Designing a minibinder against a DUF86 protein

How can a small protein fit a surface where charged, aromatic and oily side chains sit side by side? It must cover the nonpolar patches while offering partners to polar groups that lose their water. That is the problem posed by this site on a DUF86 domain-containing protein from Methanosarcinales. All structures and binding outcomes here are computer predictions, not measurements.

Target sequence: MELNEDRKSRYHSKIGYILEKMYSLPDNTAVLDELEIDGVLYRVQTSIEAAMDLAAMLVRDIGIEVGDDYDNIETLKEKKVIGAELAEELKRLNGMRNAIVHKYGGVNTELILQNLEIIKETLQIFVEIIEGELI

Starting binder, 92 residues: SEAQARRNAAARRDWKGKLKAALHNLKVGLRIASGDPELAGEVRSVISQVEALISILENEPEVPIEELRSMFNATMARVAEVSQKVAEYAAQ

Predicted structure:
């Protein structure tokens, strides 16, 4: 895969966003007020969206037709860019993002807050894999 | 106060996030600057400063918030300066 510097810069912009937001998350959410919790959920939502964008960009750049977010994760697994475990975790994260977006449909905020460490670790691993593809 | 302590903790986390993003971009910039030893040295110096401040944020809870803010602002000013130099070098 050969990318010009402008295209690589677009990847790095999204990677930087994910890293900034994930490393800004609190360790203890029990002490947060409602406004702070909303801020955490927004950072989770937008970081997962950026990760899904990275997956779509990479699918396109390796010459495969871009699908929906779940399709793109599966394509990266089929091409062995990511392993099966990471693919399943990314699909789970996309499900959490969908739940946040449709919060009138009964989003379980406590479940998302309980999983912040796993979300951060998953996104960090994915970002490292994307970075390796840009070398 | 409790409210001030919460604001200080949030600021420390926000600064850590920004420094982590900056560190990523500096490492990319170091790769770009590899053909210019003087510029690469400047980038490495700023990387070291960023890493040191991240370590302080992670390991030194007792550092007063005003001192951290000063270090953060100075560090980000160096990041901006060296990032501009890398961008100019890459455009040549």

Every substitution is in the binder. Each mutant is built on and compared with the reference, the best design so far, which changes only when a mutant improves on it.

What does Ser48Ala, in the binder's second helix, do?

Prediction: Binding is essentially unchanged. Neither serine nor alanine makes a steady contact with the target, so the lost hydroxyl probably has no interface role. The starting design remains the reference.

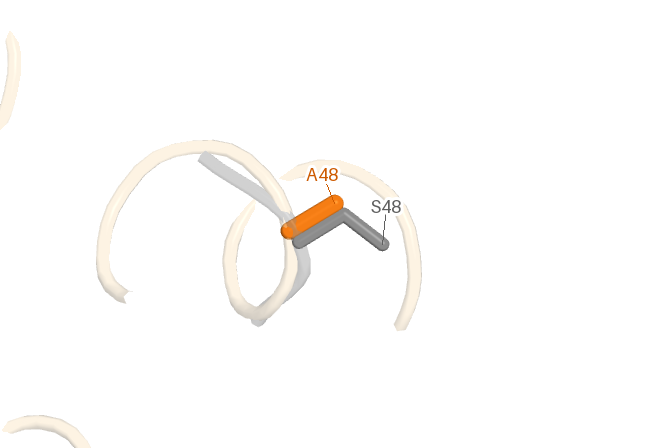
Ser48Ala, with no target residue near enough to draw; close-ups show old side chains in gray, new ones in orange and target residues in blue. Throughout, dashed lines are the polar contacts of just the one model drawn; some don't hold up in repeat predictions, and the text doesn't count them.

How do Arg6His and Val28Ala, both in the first helix, fare together?

Prediction: The mutant is predicted to bind more tightly. Arg6 forms a salt bridge with the target's Glu36 and a hydrogen bond to its Val31 backbone, whereas histidine packs against both and hydrogen-bonds to Glu36. Ala28, like the valine before it, rests on target His12. Neither substitution can be credited alone, and both enter the reference.

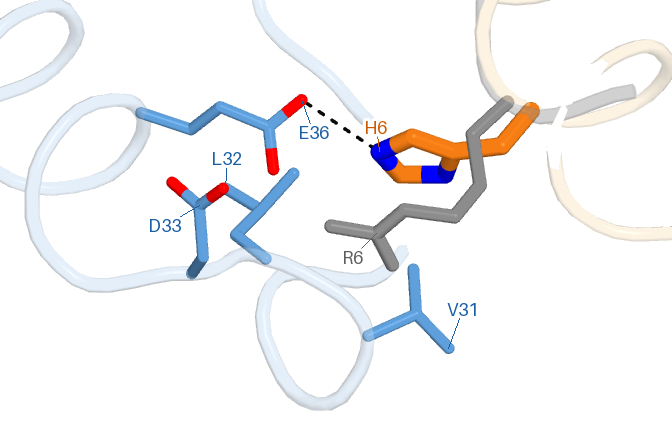
Arg6His beside target Val31, Leu32, Asp33 and Glu36.

What follows from His24Leu, further along the first helix?

Prediction: A large predicted loss. The binder's His24 hydrogen-bonds to target His12 and lies against His12, Ile15, Leu19 and Glu131. Leucine keeps the first three packing partners but loses Glu131 and the hydrogen bond, and some contacts shift elsewhere. This partly polar spot seems to need more than nonpolar bulk.

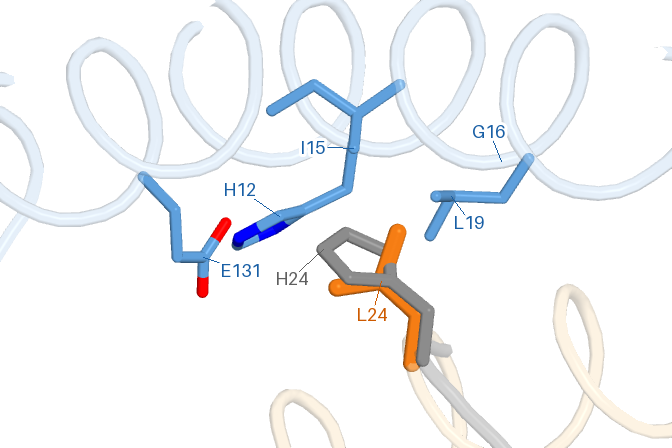
His24Leu among target His12, Ile15, Leu19 and Glu131.

What about Lys20Val combined with His24Asn?

Prediction: Binding is expected to be much weaker, and the binder cannot be placed reliably. In the reference, Lys20 lies against the target's Tyr23. Valine is shorter than lysine, and asparagine, though polar, lacks the ring that His24 packs with. Either change could be responsible.

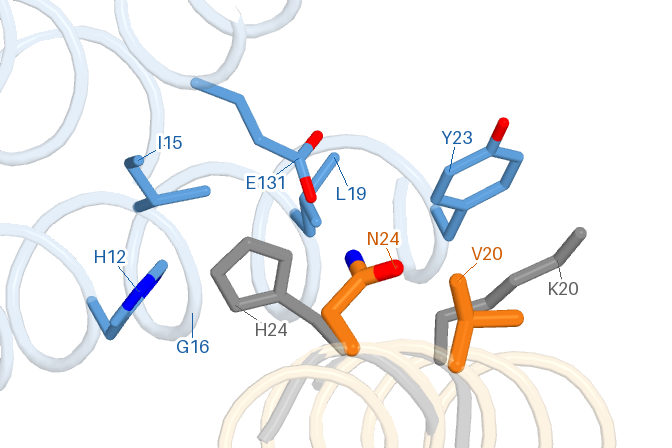
Lys20Val and His24Asn overlaid on the reference pose, near target His12, Leu19 and Tyr23.

How does the design respond to Lys18Ala?

Prediction: The substitution is predicted to be very damaging. Lys18 packs along the target's Glu20 and forms a salt bridge with it. Alanine has neither the reach nor the charge for this, which may explain why no dependable binding arrangement emerges.

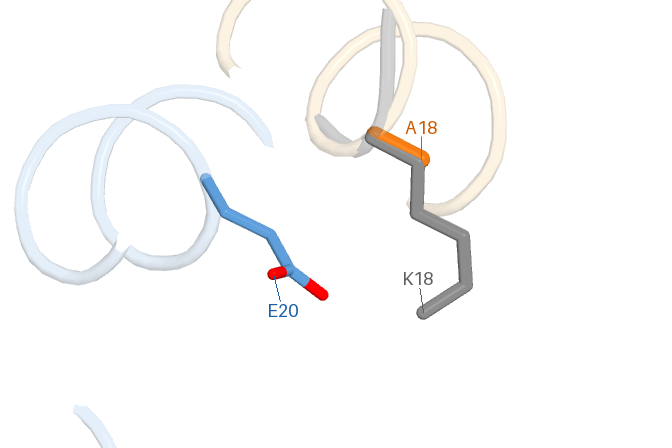
Lys18Ala overlaid on the reference pose, with target Glu20.

What is the effect of Asp14Tyr?

Prediction: This mutant is predicted to bind more weakly. Asp14 pairs its negative charge with target Arg43, while tyrosine finds no steady partner. The neutral ring apparently offers nothing to replace that salt bridge.

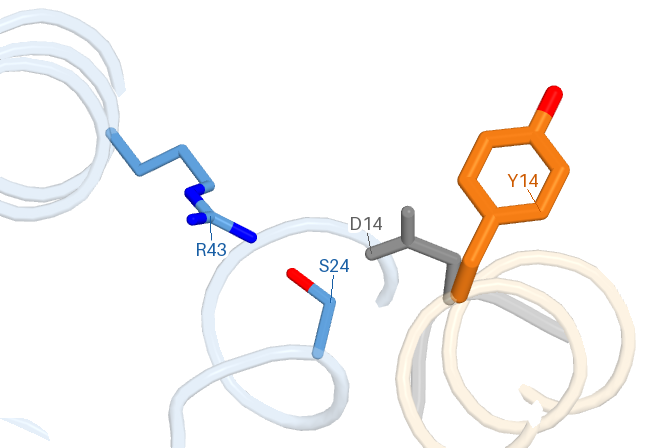
Asp14Tyr near target Ser24 and Arg43.

What happens with Gly17Ala?

Prediction: Predicted binding is sharply reduced, and the binder's position becomes uncertain. Gly17 only grazes the target's Glu20, Tyr23 and Ser24. Alanine generally stabilizes a helix better than glycine, but here the two proteins may approach too closely to admit even a methyl group.

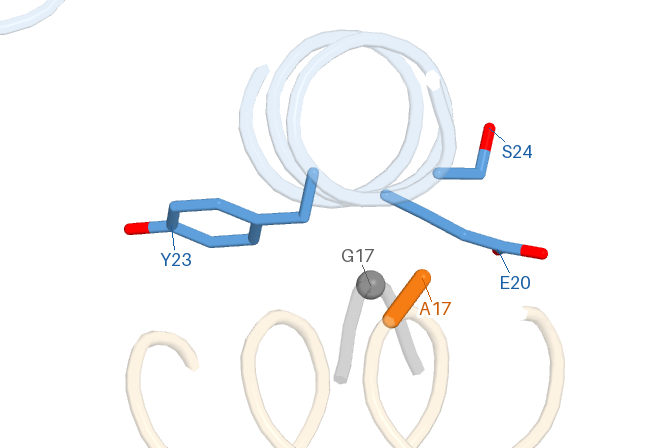
Gly17Ala facing target Glu20, Tyr23 and Ser24.

How does Arg13Ile compare with the reference?

Prediction: It brings a large predicted loss, with no trustworthy model of the complex. Arg13 lies across target Ser24 and Pro26, where a helix gives way to a loop. Its long, flexible chain may reach a surface that the shorter, branched isoleucine cannot.

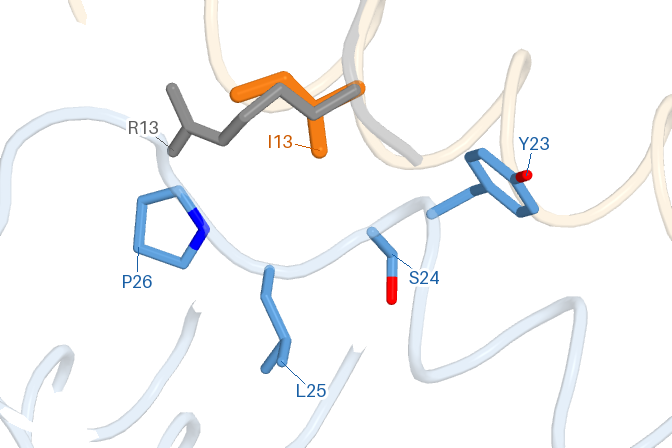
Arg13Ile beside target Ser24, Leu25 and Pro26.

What comes of Ala21Tyr?

Prediction: Predicted binding is reduced. Tyrosine touches the same target residues as alanine, Gly16 and Glu20. The binder's Lys16 gains contact with target Tyr23, but its Lys18 stops packing on Glu20, suggesting that the bulky ring disturbs a useful neighbor.

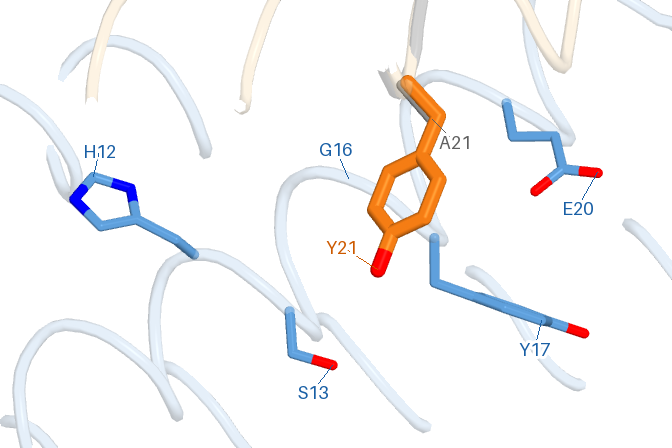
Ala21Tyr near target Gly16, Tyr17 and Glu20.

How does Gly17His fare?

Prediction: The mutant is predicted to bind far more weakly. Histidine packs against target Tyr23, but the binder shifts. New contacts form with the target's Leu19, Glu131 and His12, while the binder's His6 loses both Val31 and Glu36. The added bulk probably pushes the helix out of place.

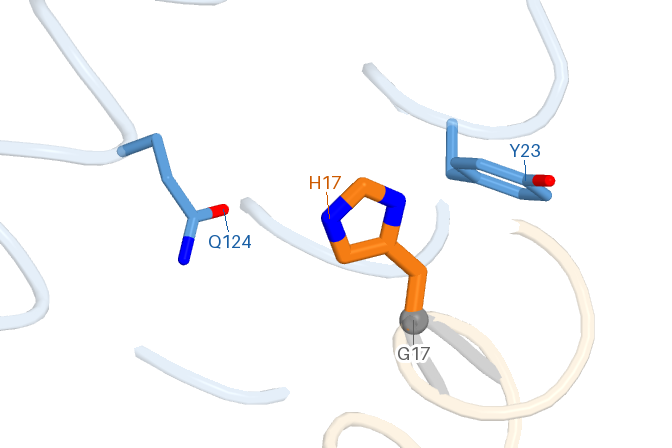
Gly17His in superimposed designs, with target Tyr23 and Gln124.

What results from pairing Lys16Leu with Lys18Glu?

Prediction: The pair is predicted to be highly damaging and yields no reliable placement. Lys16 only brushes target Tyr23, whereas Lys18 holds the salt bridge to target Glu20. Repulsion between two glutamates is a plausible cause, although the leucine's part cannot be separated.

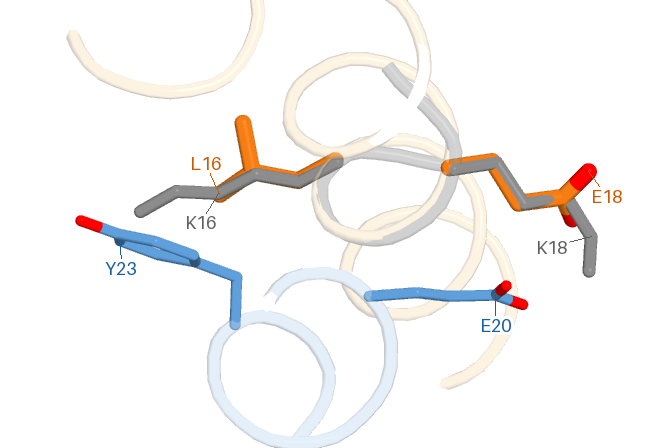
Lys16Leu and Lys18Glu overlaid on the reference pose, with target Glu20 and Tyr23.

What does Gly17Asn do?

Prediction: Modelled binding falls steeply. Asparagine packs on the target's Tyr23, but with the binder in a different orientation. Since alanine and histidine also fare badly here, lack of room is a likelier explanation than polarity.

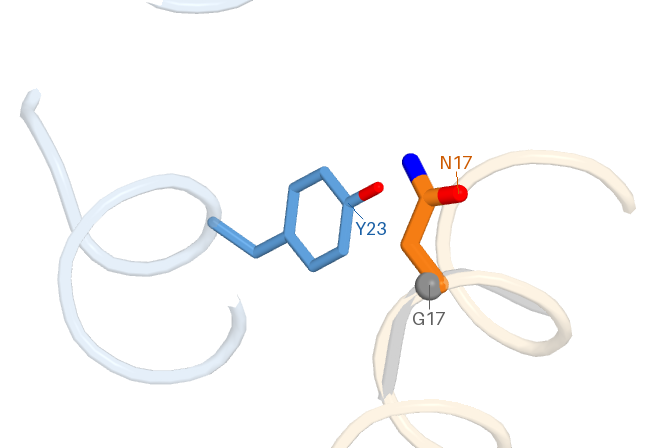
Gly17Asn in superimposed designs, with target Tyr23.

What should be expected of Lys18Tyr?

Prediction: A large loss in computed binding, with no convincing docked arrangement. Tyrosine offers length and packing surface but no positive charge for the target's Glu20, so size alone does not appear to replace lysine.

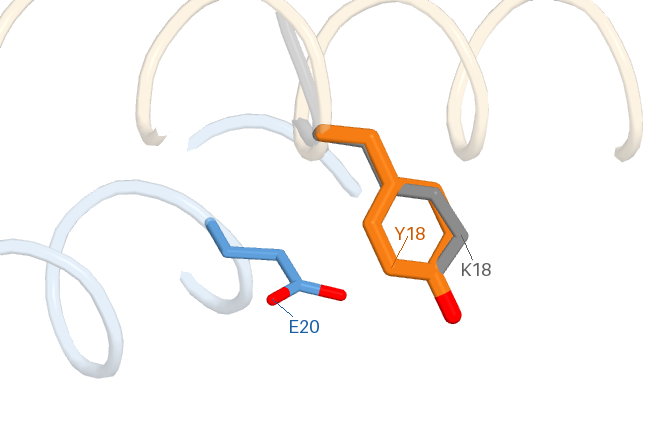
Lys18Tyr overlaid on the reference pose, with target Glu20.

And what of Lys18His?

Prediction: Predicted binding is greatly reduced. Histidine still packs on target Glu20, but the salt bridge disappears, and the binder's His6 loses its contact with target Val31. Histidine is mostly uncharged at neutral pH, and every replacement tried here points to a need for positive charge.

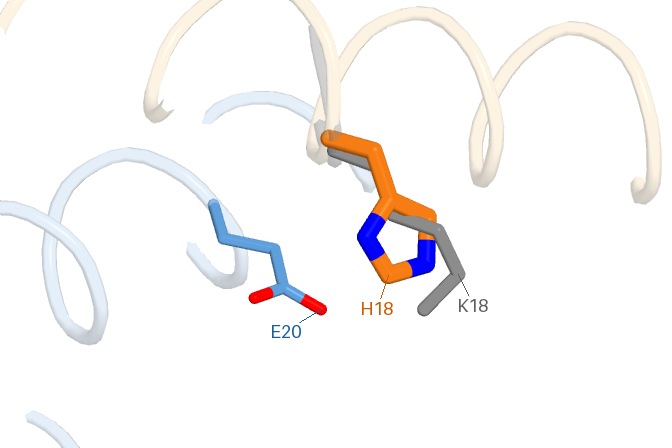
Lys18His beside target Glu20.

How does His6Val affect the design?

Prediction: The mutant is predicted to bind more weakly. Valine scarcely reaches the target's Glu36, giving up histidine's hydrogen bond there and its packing on Val31. The position seems to call for a longer, polar side chain.

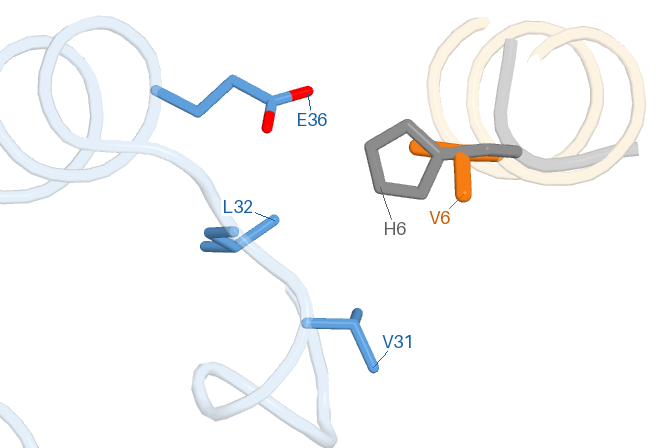
His6Val near target Val31, Leu32 and Glu36.

What happens when Arg13Ala accompanies Gly17Asn?

Prediction: A large predicted loss. Ala13 gives up arginine's contacts with target Ser24 and Pro26, Asn17 meets target Tyr23, and the binder shifts much as it does with Gly17His, freeing its His6 from the target. Gly17Asn is very damaging alone, so this says little about Arg13Ala.

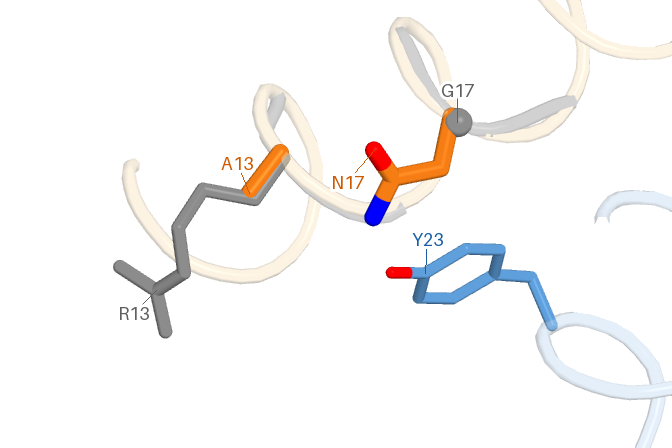
Arg13Ala and Gly17Asn in superimposed designs, with target Tyr23.

What is the outcome of Asn25His?

Prediction: Predicted binding is improved. Asparagine only skims the target's His12, while histidine packs against it. The broader ring probably adds contact surface while remaining polar enough for its partner. His25 joins the reference.

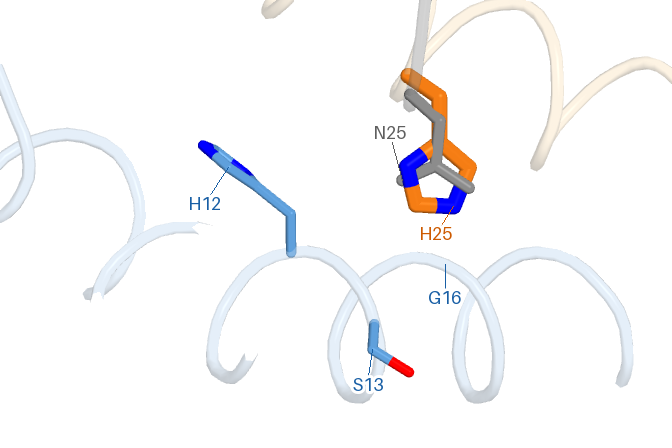
Asn25His near target His12, Ser13 and Gly16.

How does Lys20Tyr fare?

Prediction: The substitution is predicted to be advantageous. Lysine and tyrosine both lie against target Tyr23, so the partner is the same. A flat, rigid ring may simply meet that aromatic surface better than a flexible chain. Tyr20 is carried forward.

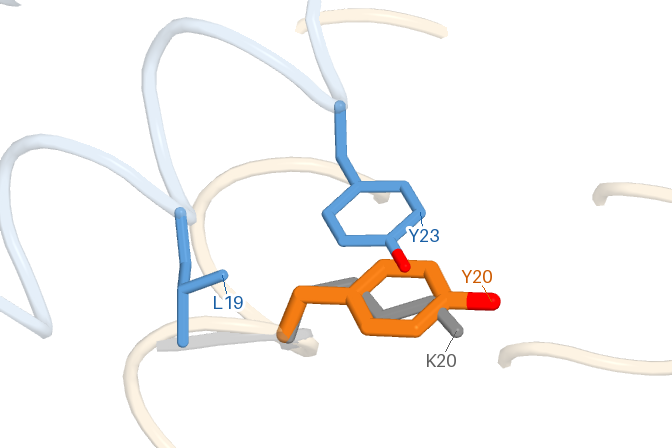
Lys20Tyr beside target Leu19 and Tyr23.

What do His6Arg and Ile32Glu do together?

Prediction: They are predicted to be tolerated, with binding about the same. Arg6 forms salt bridges with the target's Asp33 and Glu36 and hydrogen-bonds to its Val31 backbone. Glu32, replacing an isoleucine that just grazes target Glu5, brings like charges close, and the binder's Arg31 loses contact with target Ile135. The effects may cancel, or both may be small. The reference stays.

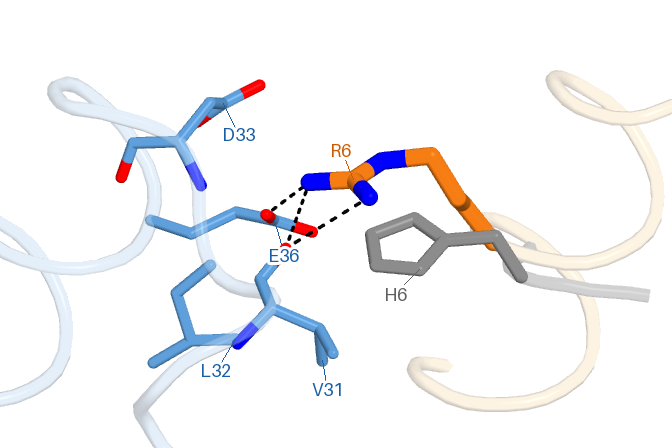
His6Arg beside target Val31, Asp33 and Glu36.

The best design overall carries Arg6His, Lys20Tyr, Asn25His and Val28Ala. It is predicted to bind far more tightly than the starting design, and its interface is modelled with confidence.

Final binder sequence: SEAQAHRNAAARRDWKGKLYAALHHLKAGLRIASGDPELAGEVRSVISQVEALISILENEPEVPIEELRSMFNATMARVAEVSQKVAEYAAQ

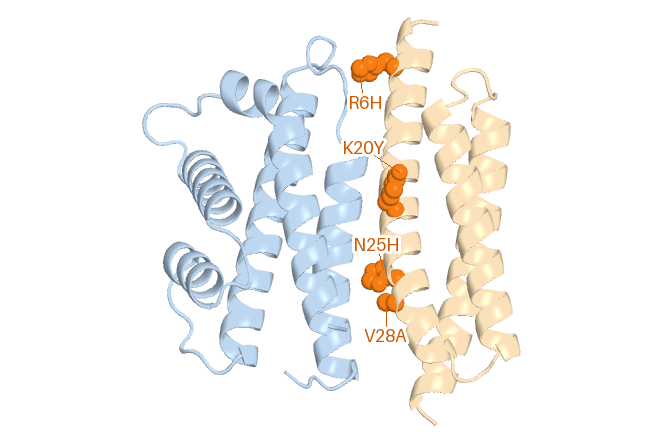
The final complex, with the target in pale blue, the binder in pale orange and side chains that differ from the start as orange spheres.

For this target, the predictions favor an interface carried by the binder's first helix. They favor complementary charges, with Lys18 facing target Glu20 and Asp14 facing target Arg43. Close approach is best served by glycine at binder position 17 and a small residue such as alanine at 21. Rings suit three positions: Tyr20 against target Tyr23, and His24 and His25 against target His12, with His24 also supplying a hydrogen bond.

Long or polar side chains are favored nearer the helix's start, with Arg13 across the target's Ser24 and Pro26, and histidine, or possibly arginine, at position 6 beside its Glu36. Ala28 and Arg31 complete the interface against target His12 and Ile135, although their separate contributions are untested. The predictions argue against adding a side chain at 17, enlarging 21, removing the charge at 14 or 18, and placing aliphatic residues at 6, 13 or 24.